Student: The target is a hydrogenase maturation protease from Chitinibacteraceae: MAPILFFAYGNPARGDDALGPLLADMFSAWISSQQLHTEIDVLFDFQLSPEHAYDITGRELIIFADASNTITEPCCWQIIEPCQPPTWLSHASTPAHVLWHCDTLLGNTPKLCYIISLHGYTYELGDALSASAHLALEQAHQLLQDFILCHLNQRHLKLAITAQP

The starting antibody Fv is: VH: EVQLVESGGGLVQPGGSLRLSCAASGFTISIHRIHWVRQAPGKGLEWVASIFAGFDYKYYADSVKGRFTISADTSKNTAYLQMNSLRAEDTAVYYCARFRRNPTSGGSHYFAYWGQGTLVTVSS VL: DIQMTQSPSSLSASVGDRVTITCRASQSIFKALAWYQQKPGKAPKLLIYSADRLESGVPSRFSGSRSGTDFTLTISSLQPEDFATYYCQQYMFNDVTFGQGTKVEIK

Where do they meet?

Tutor: The heavy chain covers a largely helical patch around P50, E51, Y54, H101 and L105, while the light chain meets loops bearing N11, P12, F46 and Q47. Numbering is sequential along each chain; antibody residues are marked heavy or light, and unmarked ones are the target's. Every structure and binding effect here comes from computation, not experiment.

Student: How would you categorise the first trial, light N94H?

Tutor: As predicted to reduce affinity. The asparagine in CDR-L3 hydrogen-bonds to Q47, and the bulkier histidine may not reproduce that geometry. The variant has no reliable pose, so the starting design remains the incumbent.

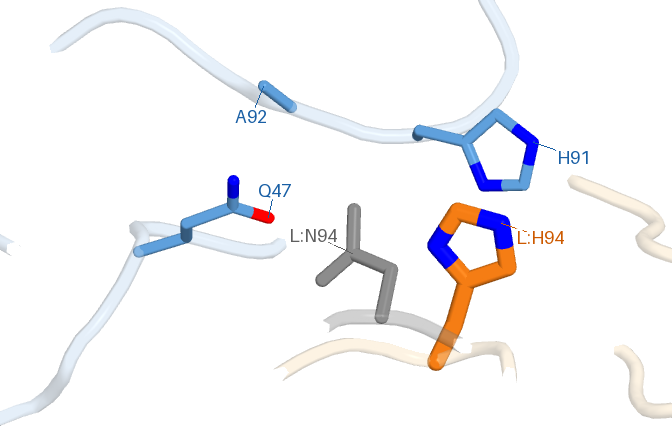
Light N94H overlaid on the earlier pose near Q47 and H91, with the old side chain gray, the new one orange and target residues blue. Throughout, dashed lines are the polar contacts of just the one model drawn; the text follows the consensus of the predictions, so the two can differ.

Student: Is binding preserved with light F30M?

Tutor: No, it is predicted to fall. The CDR-L1 phenylalanine rests against P12, and a flexible methionine may be a poor substitute for a flat ring on proline. Its own placement is uncertain.

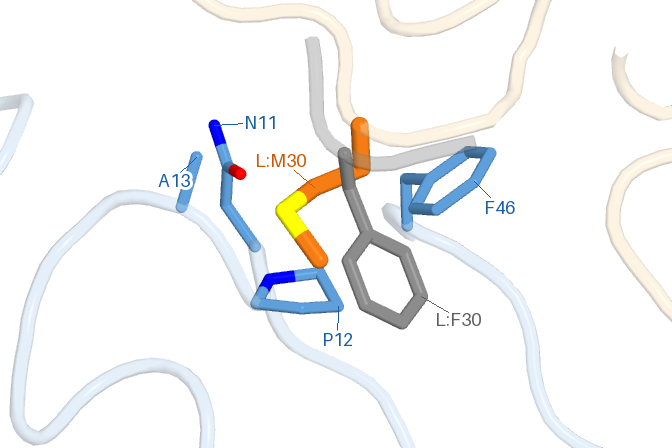
Light F30M beside N11, P12, A13 and F46.

Student: Is heavy R33N + heavy F55I + heavy R101G + light S28N an upgrade or a downgrade?

Tutor: A predicted downgrade, without a trustworthy pose. It removes the arginines that form salt bridges with E51 and D55, plus a ring lying against W100, H101, T104 and L105. Light S28 only grazes A13. No single edit can be blamed.

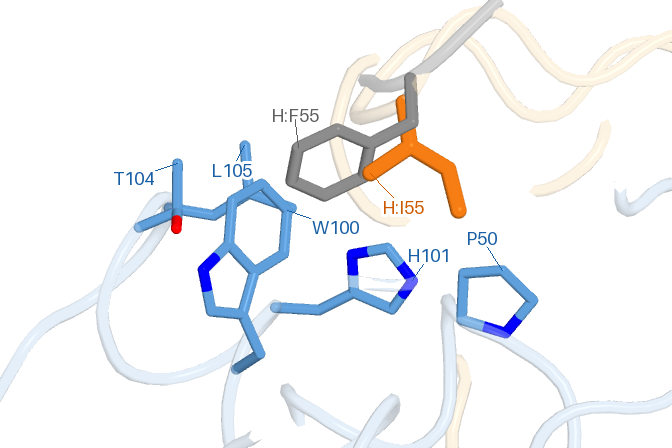
Heavy F55I overlaid on the earlier pose near W100, H101, T104 and L105.

Student: Can heavy I31S + heavy Y57D be regarded as beneficial?

Tutor: No, it is modelled as detrimental. The isoleucine contacts Y54, L105 and L106, and the tyrosine contacts P50 and H101. Small polar replacements probably cover these surfaces poorly, though the variant cannot be placed with confidence.

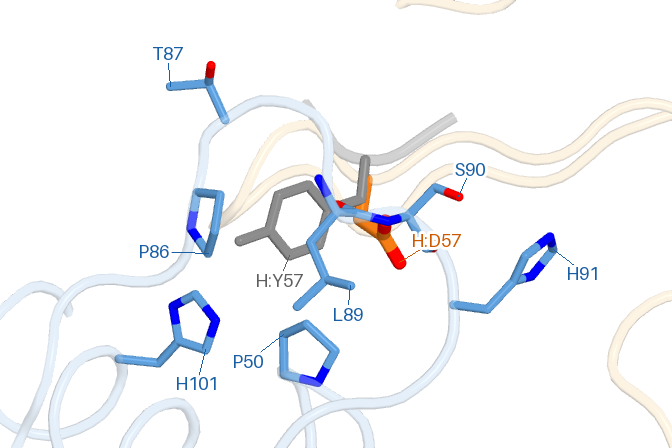
Heavy Y57D overlaid on the earlier pose near P50, S90 and H101.

Student: Does heavy F52L + heavy P103R + heavy G107N + light F30R strengthen the hold?

Tutor: No, predicted binding weakens. Two rings go, one against P50, E51 and L105, the other against P12. The CDR-H3 proline and glycine only skim the stretch around F44 but may shape their loop. With no dependable pose, the causes stay entangled.

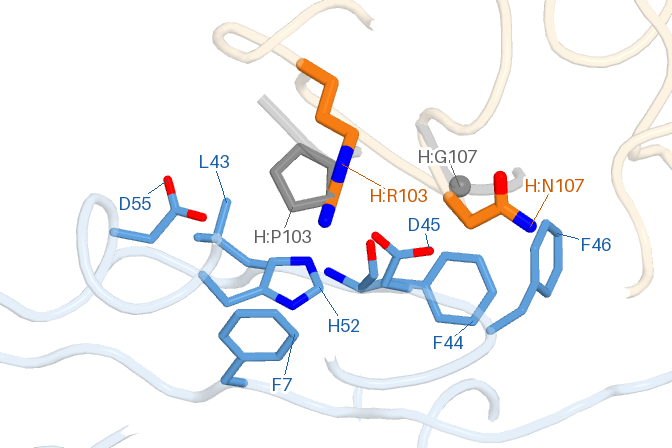
Heavy P103R + heavy G107N overlaid on the earlier pose near L43, F44, D45 and F46.

Student: Which category does heavy F52R fall into?

Tutor: Affinity-reducing, by prediction. Arginine could in principle pair with E51, but no convincing pose emerges. This CDR-H2 position also faces P50 and L105, which presumably prefer a nonpolar neighbour.

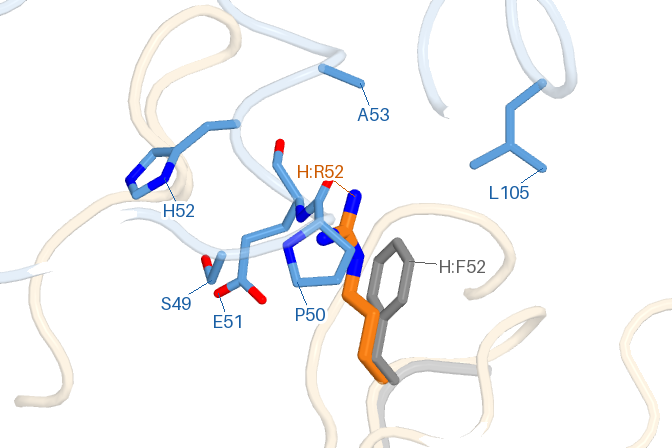
Heavy F52R overlaid on the earlier pose near P50, E51 and L105.

Student: Is binding preserved with heavy F52Y?

Tutor: No, it is expected to drop, and the pose is again uncertain. The ring survives, so perhaps the added hydroxyl lacks room or a partner. Both results fit a snug, nonpolar spot.

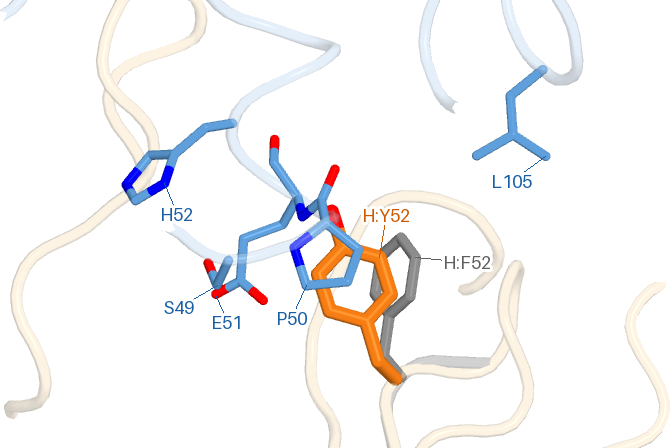
Heavy F52Y overlaid on the earlier pose near P50, E51 and L105.

Student: Upgrade or downgrade for heavy G54S + light Y91K?

Tutor: A large predicted upgrade, and the new incumbent. The serine only brushes L105, as the glycine did, and the lysine gives up most of the tyrosine's contact with F46. But the pose shifts: light Q27 gains A13, light S28 gains P12, and light F30 gains P21. Meanwhile heavy Y57 leaves H101, and heavy R101 loses its bonds to D55 and the E51 backbone. Better seating of CDR-L1 may explain the gain, but neither edit can be credited alone.

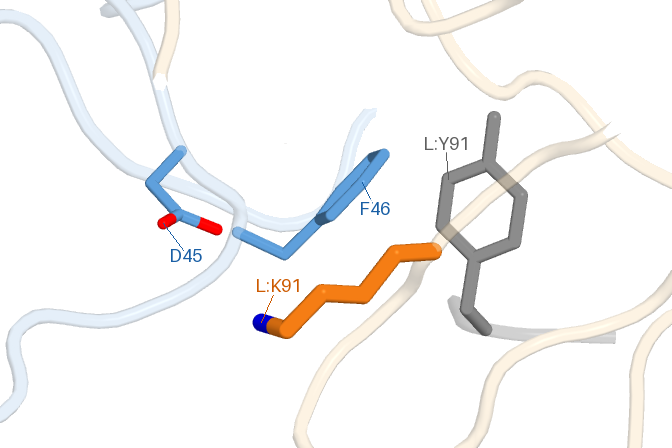
Light Y91K beside D45 and F46.

Student: Is heavy F55G + heavy Y59A + heavy G107P + light A32I beneficial?

Tutor: No, it is predicted to be strongly detrimental. Heavy F55 loses its hold on P50, H101 and L105, and heavy Y59 on H91. The isoleucine keeps F44 but loses F46. The proline gains L43 and neighbouring heavy-chain rings pick up contacts, apparently too little to replace two aromatic side chains.

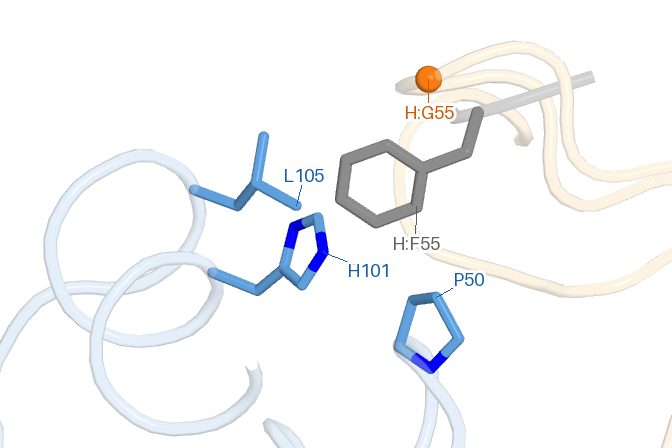
Heavy F55G beside P50, H101 and L105.

Student: Does light S28V + light F30I strengthen binding?

Tutor: No, modelled binding gets weaker. In the incumbent, light F30 spans P12, P21, D25 and F44; isoleucine reaches only P21 and D25. The valine keeps P12 but drops A13. Light Q27 gains a hydrogen bond to N11, yet light M92 leaves that residue, and the salt bridge from light K31 to D25 breaks.

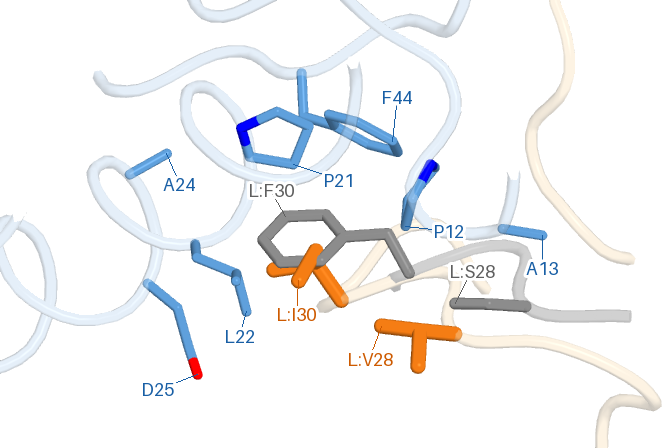
Light F30I + light S28V beside P12, A13, P21, D25 and F44.

Student: How does light F30L classify?

Tutor: As affinity-reducing in the prediction. Leucine retains P12 and P21 and adds L22, but misses D25 and F44. Hydrophobicity alone seems insufficient; the ring's breadth probably matters.

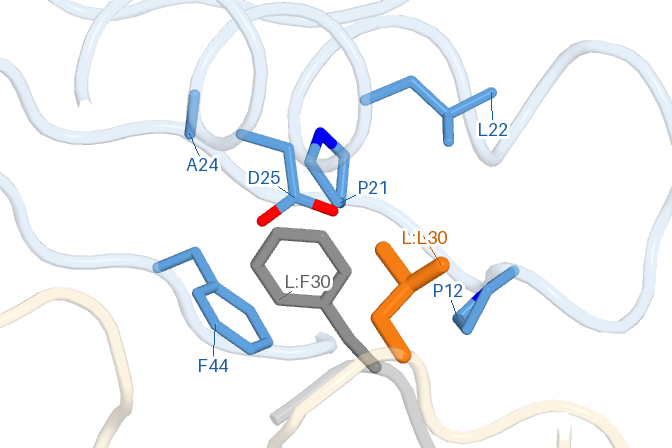
Light F30L beside P12, P21, L22, D25 and F44.

Student: Does binding survive light F30L + light M92A?

Tutor: It is predicted to decline. This time leucine reaches P12, P21 and F44, though not D25. Alanine keeps the methionine's contact with F46 but cannot reach N11, and light A32 slips off F46. Heavy-chain contacts rearrange around P50 and L105 without making up the loss.

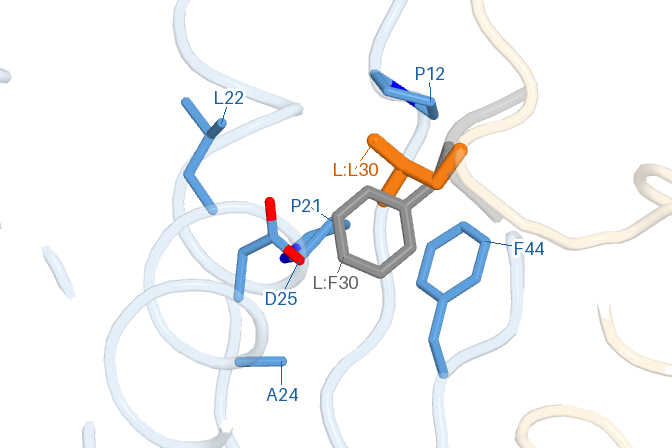
Light F30L beside P12, P21, D25 and F44.

Student: Is light K31S + light M92A a step up or down?

Tutor: A predicted step down. Serine forfeits the salt bridge to D25, alanine again loses N11, and light A32 again leaves F46. New contacts elsewhere, including heavy F55 with W100, seem not to compensate. Either edit could be responsible.

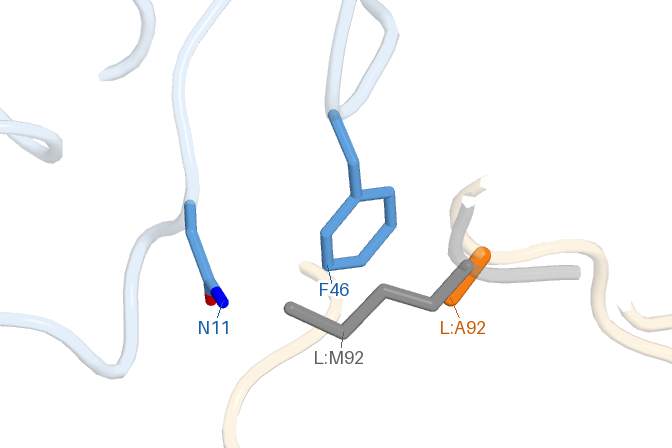
Light M92A beside N11 and F46.

Student: Can light K31D be called beneficial?

Tutor: No, the computed effect is severely detrimental. The salt bridge disappears, leaving only a faint touch on F44, although heavy F52 gains L105 and heavy F55 gains W100. Serine merely removes the positive charge, whereas aspartate probably repels D25, which would fit the larger loss.

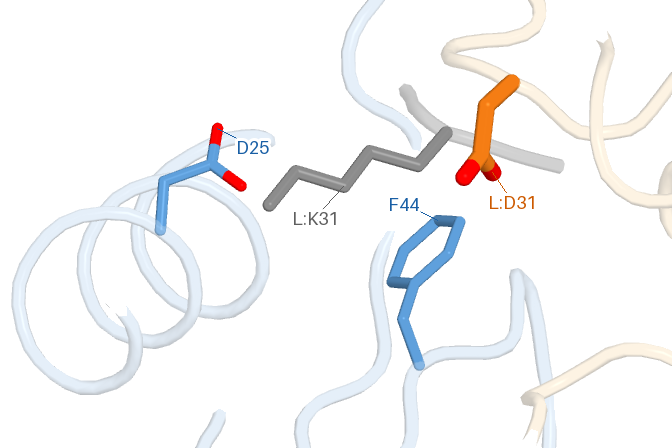
Light K31D beside D25 and F44.

Student: Does light A32V tighten the grip?

Tutor: Yes, predicted binding strengthens, and this becomes the incumbent. Valine touches F44 and F46 just as alanine does, plausibly filling the space beside them better, and heavy R101 regains its salt bridge with D55. The longer isoleucine lost F46, hinting at a size limit, though it came with other edits.

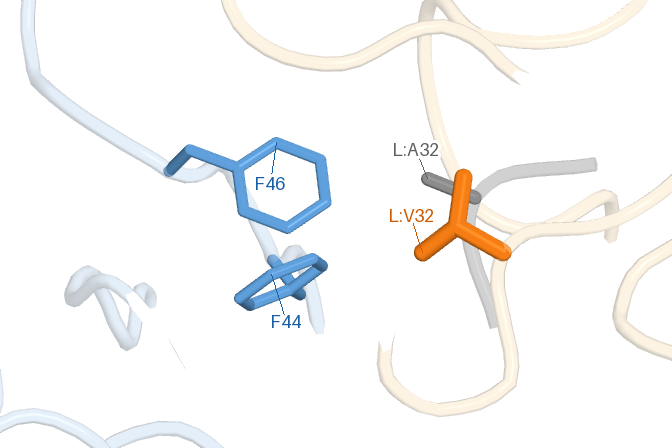
Light A32V beside F44 and F46.

Student: How would you categorise heavy Y57H + heavy P103E + heavy G106S + light V32T?

Tutor: As predicted to enhance affinity, so it takes over as incumbent. Histidine keeps the tyrosine's contacts with P50 and H91 and its hydrogen bond to the S90 backbone, while adding one to E51. Threonine, shaped like valine, retains F44 and F46. Neither new CDR-H3 residue engages the target consistently, and the proline's contact with D41 is lost. The bond to E51 is a plausible contributor, but it is not isolated.

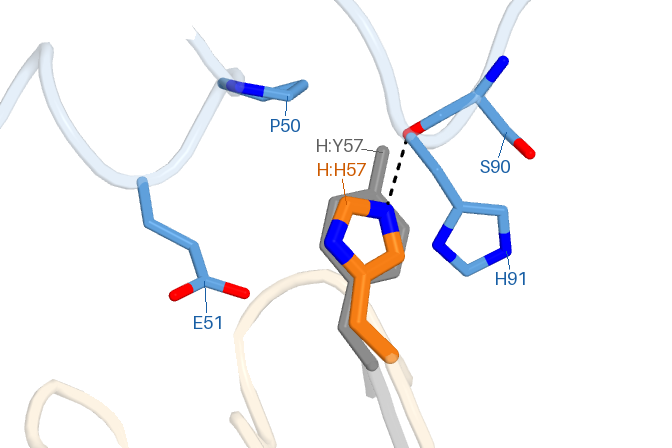
Heavy Y57H beside P50, E51, S90 and H91.

Student: Which design is best overall?

Tutor: That one, carrying heavy G54S + heavy Y57H + heavy P103E + heavy G106S + light A32T + light Y91K. It is predicted to bind far better than the start, with a confidently modelled interface.

Its sequence is: VH: EVQLVESGGGLVQPGGSLRLSCAASGFTISIHRIHWVRQAPGKGLEWVASIFASFDHKYYADSVKGRFTISADTSKNTAYLQMNSLRAEDTAVYYCARFRRNETSSGSHYFAYWGQGTLVTVSS VL: DIQMTQSPSSLSASVGDRVTITCRASQSIFKTLAWYQQKPGKAPKLLIYSADRLESGVPSRFSGSRSGTDFTLTISSLQPEDFATYYCQQKMFNDVTFGQGTKVEIK

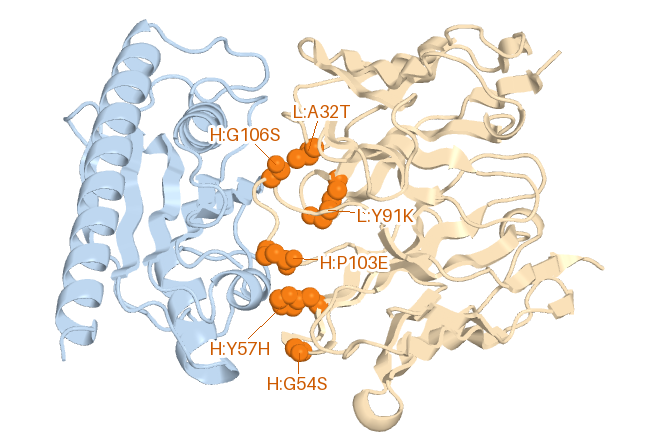
The final complex, with the target pale blue, the binder pale orange and side chains that differ from the start as orange spheres.

Student: So what does this target want from a binder?

Tutor: On the light chain, the predictions favor phenylalanine at light 30, spread across P12, P21 and F44, and a positive charge at light 31 facing D25. A compact branched residue, valine or threonine, suits light 32 beside F44 and F46. Methionine at light 92 reaches both N11 and F46, though its evidence comes from combined edits.

On the heavy chain, they favor keeping phenylalanine at heavy 52 and heavy 55 over the patch around P50, Y54 and L105, and tyrosine at heavy 59 against H91. In the final model, heavy R33 and heavy H57 offer E51 a charge and a hydrogen bond, and heavy S54 hydrogen-bonds to Y54.

They argue against an acid facing D25, aliphatic substitutes at light 30, arginine or tyrosine at heavy 52, histidine at light 94 in the starting pose, and stripping the aromatic side chains from CDR-H2.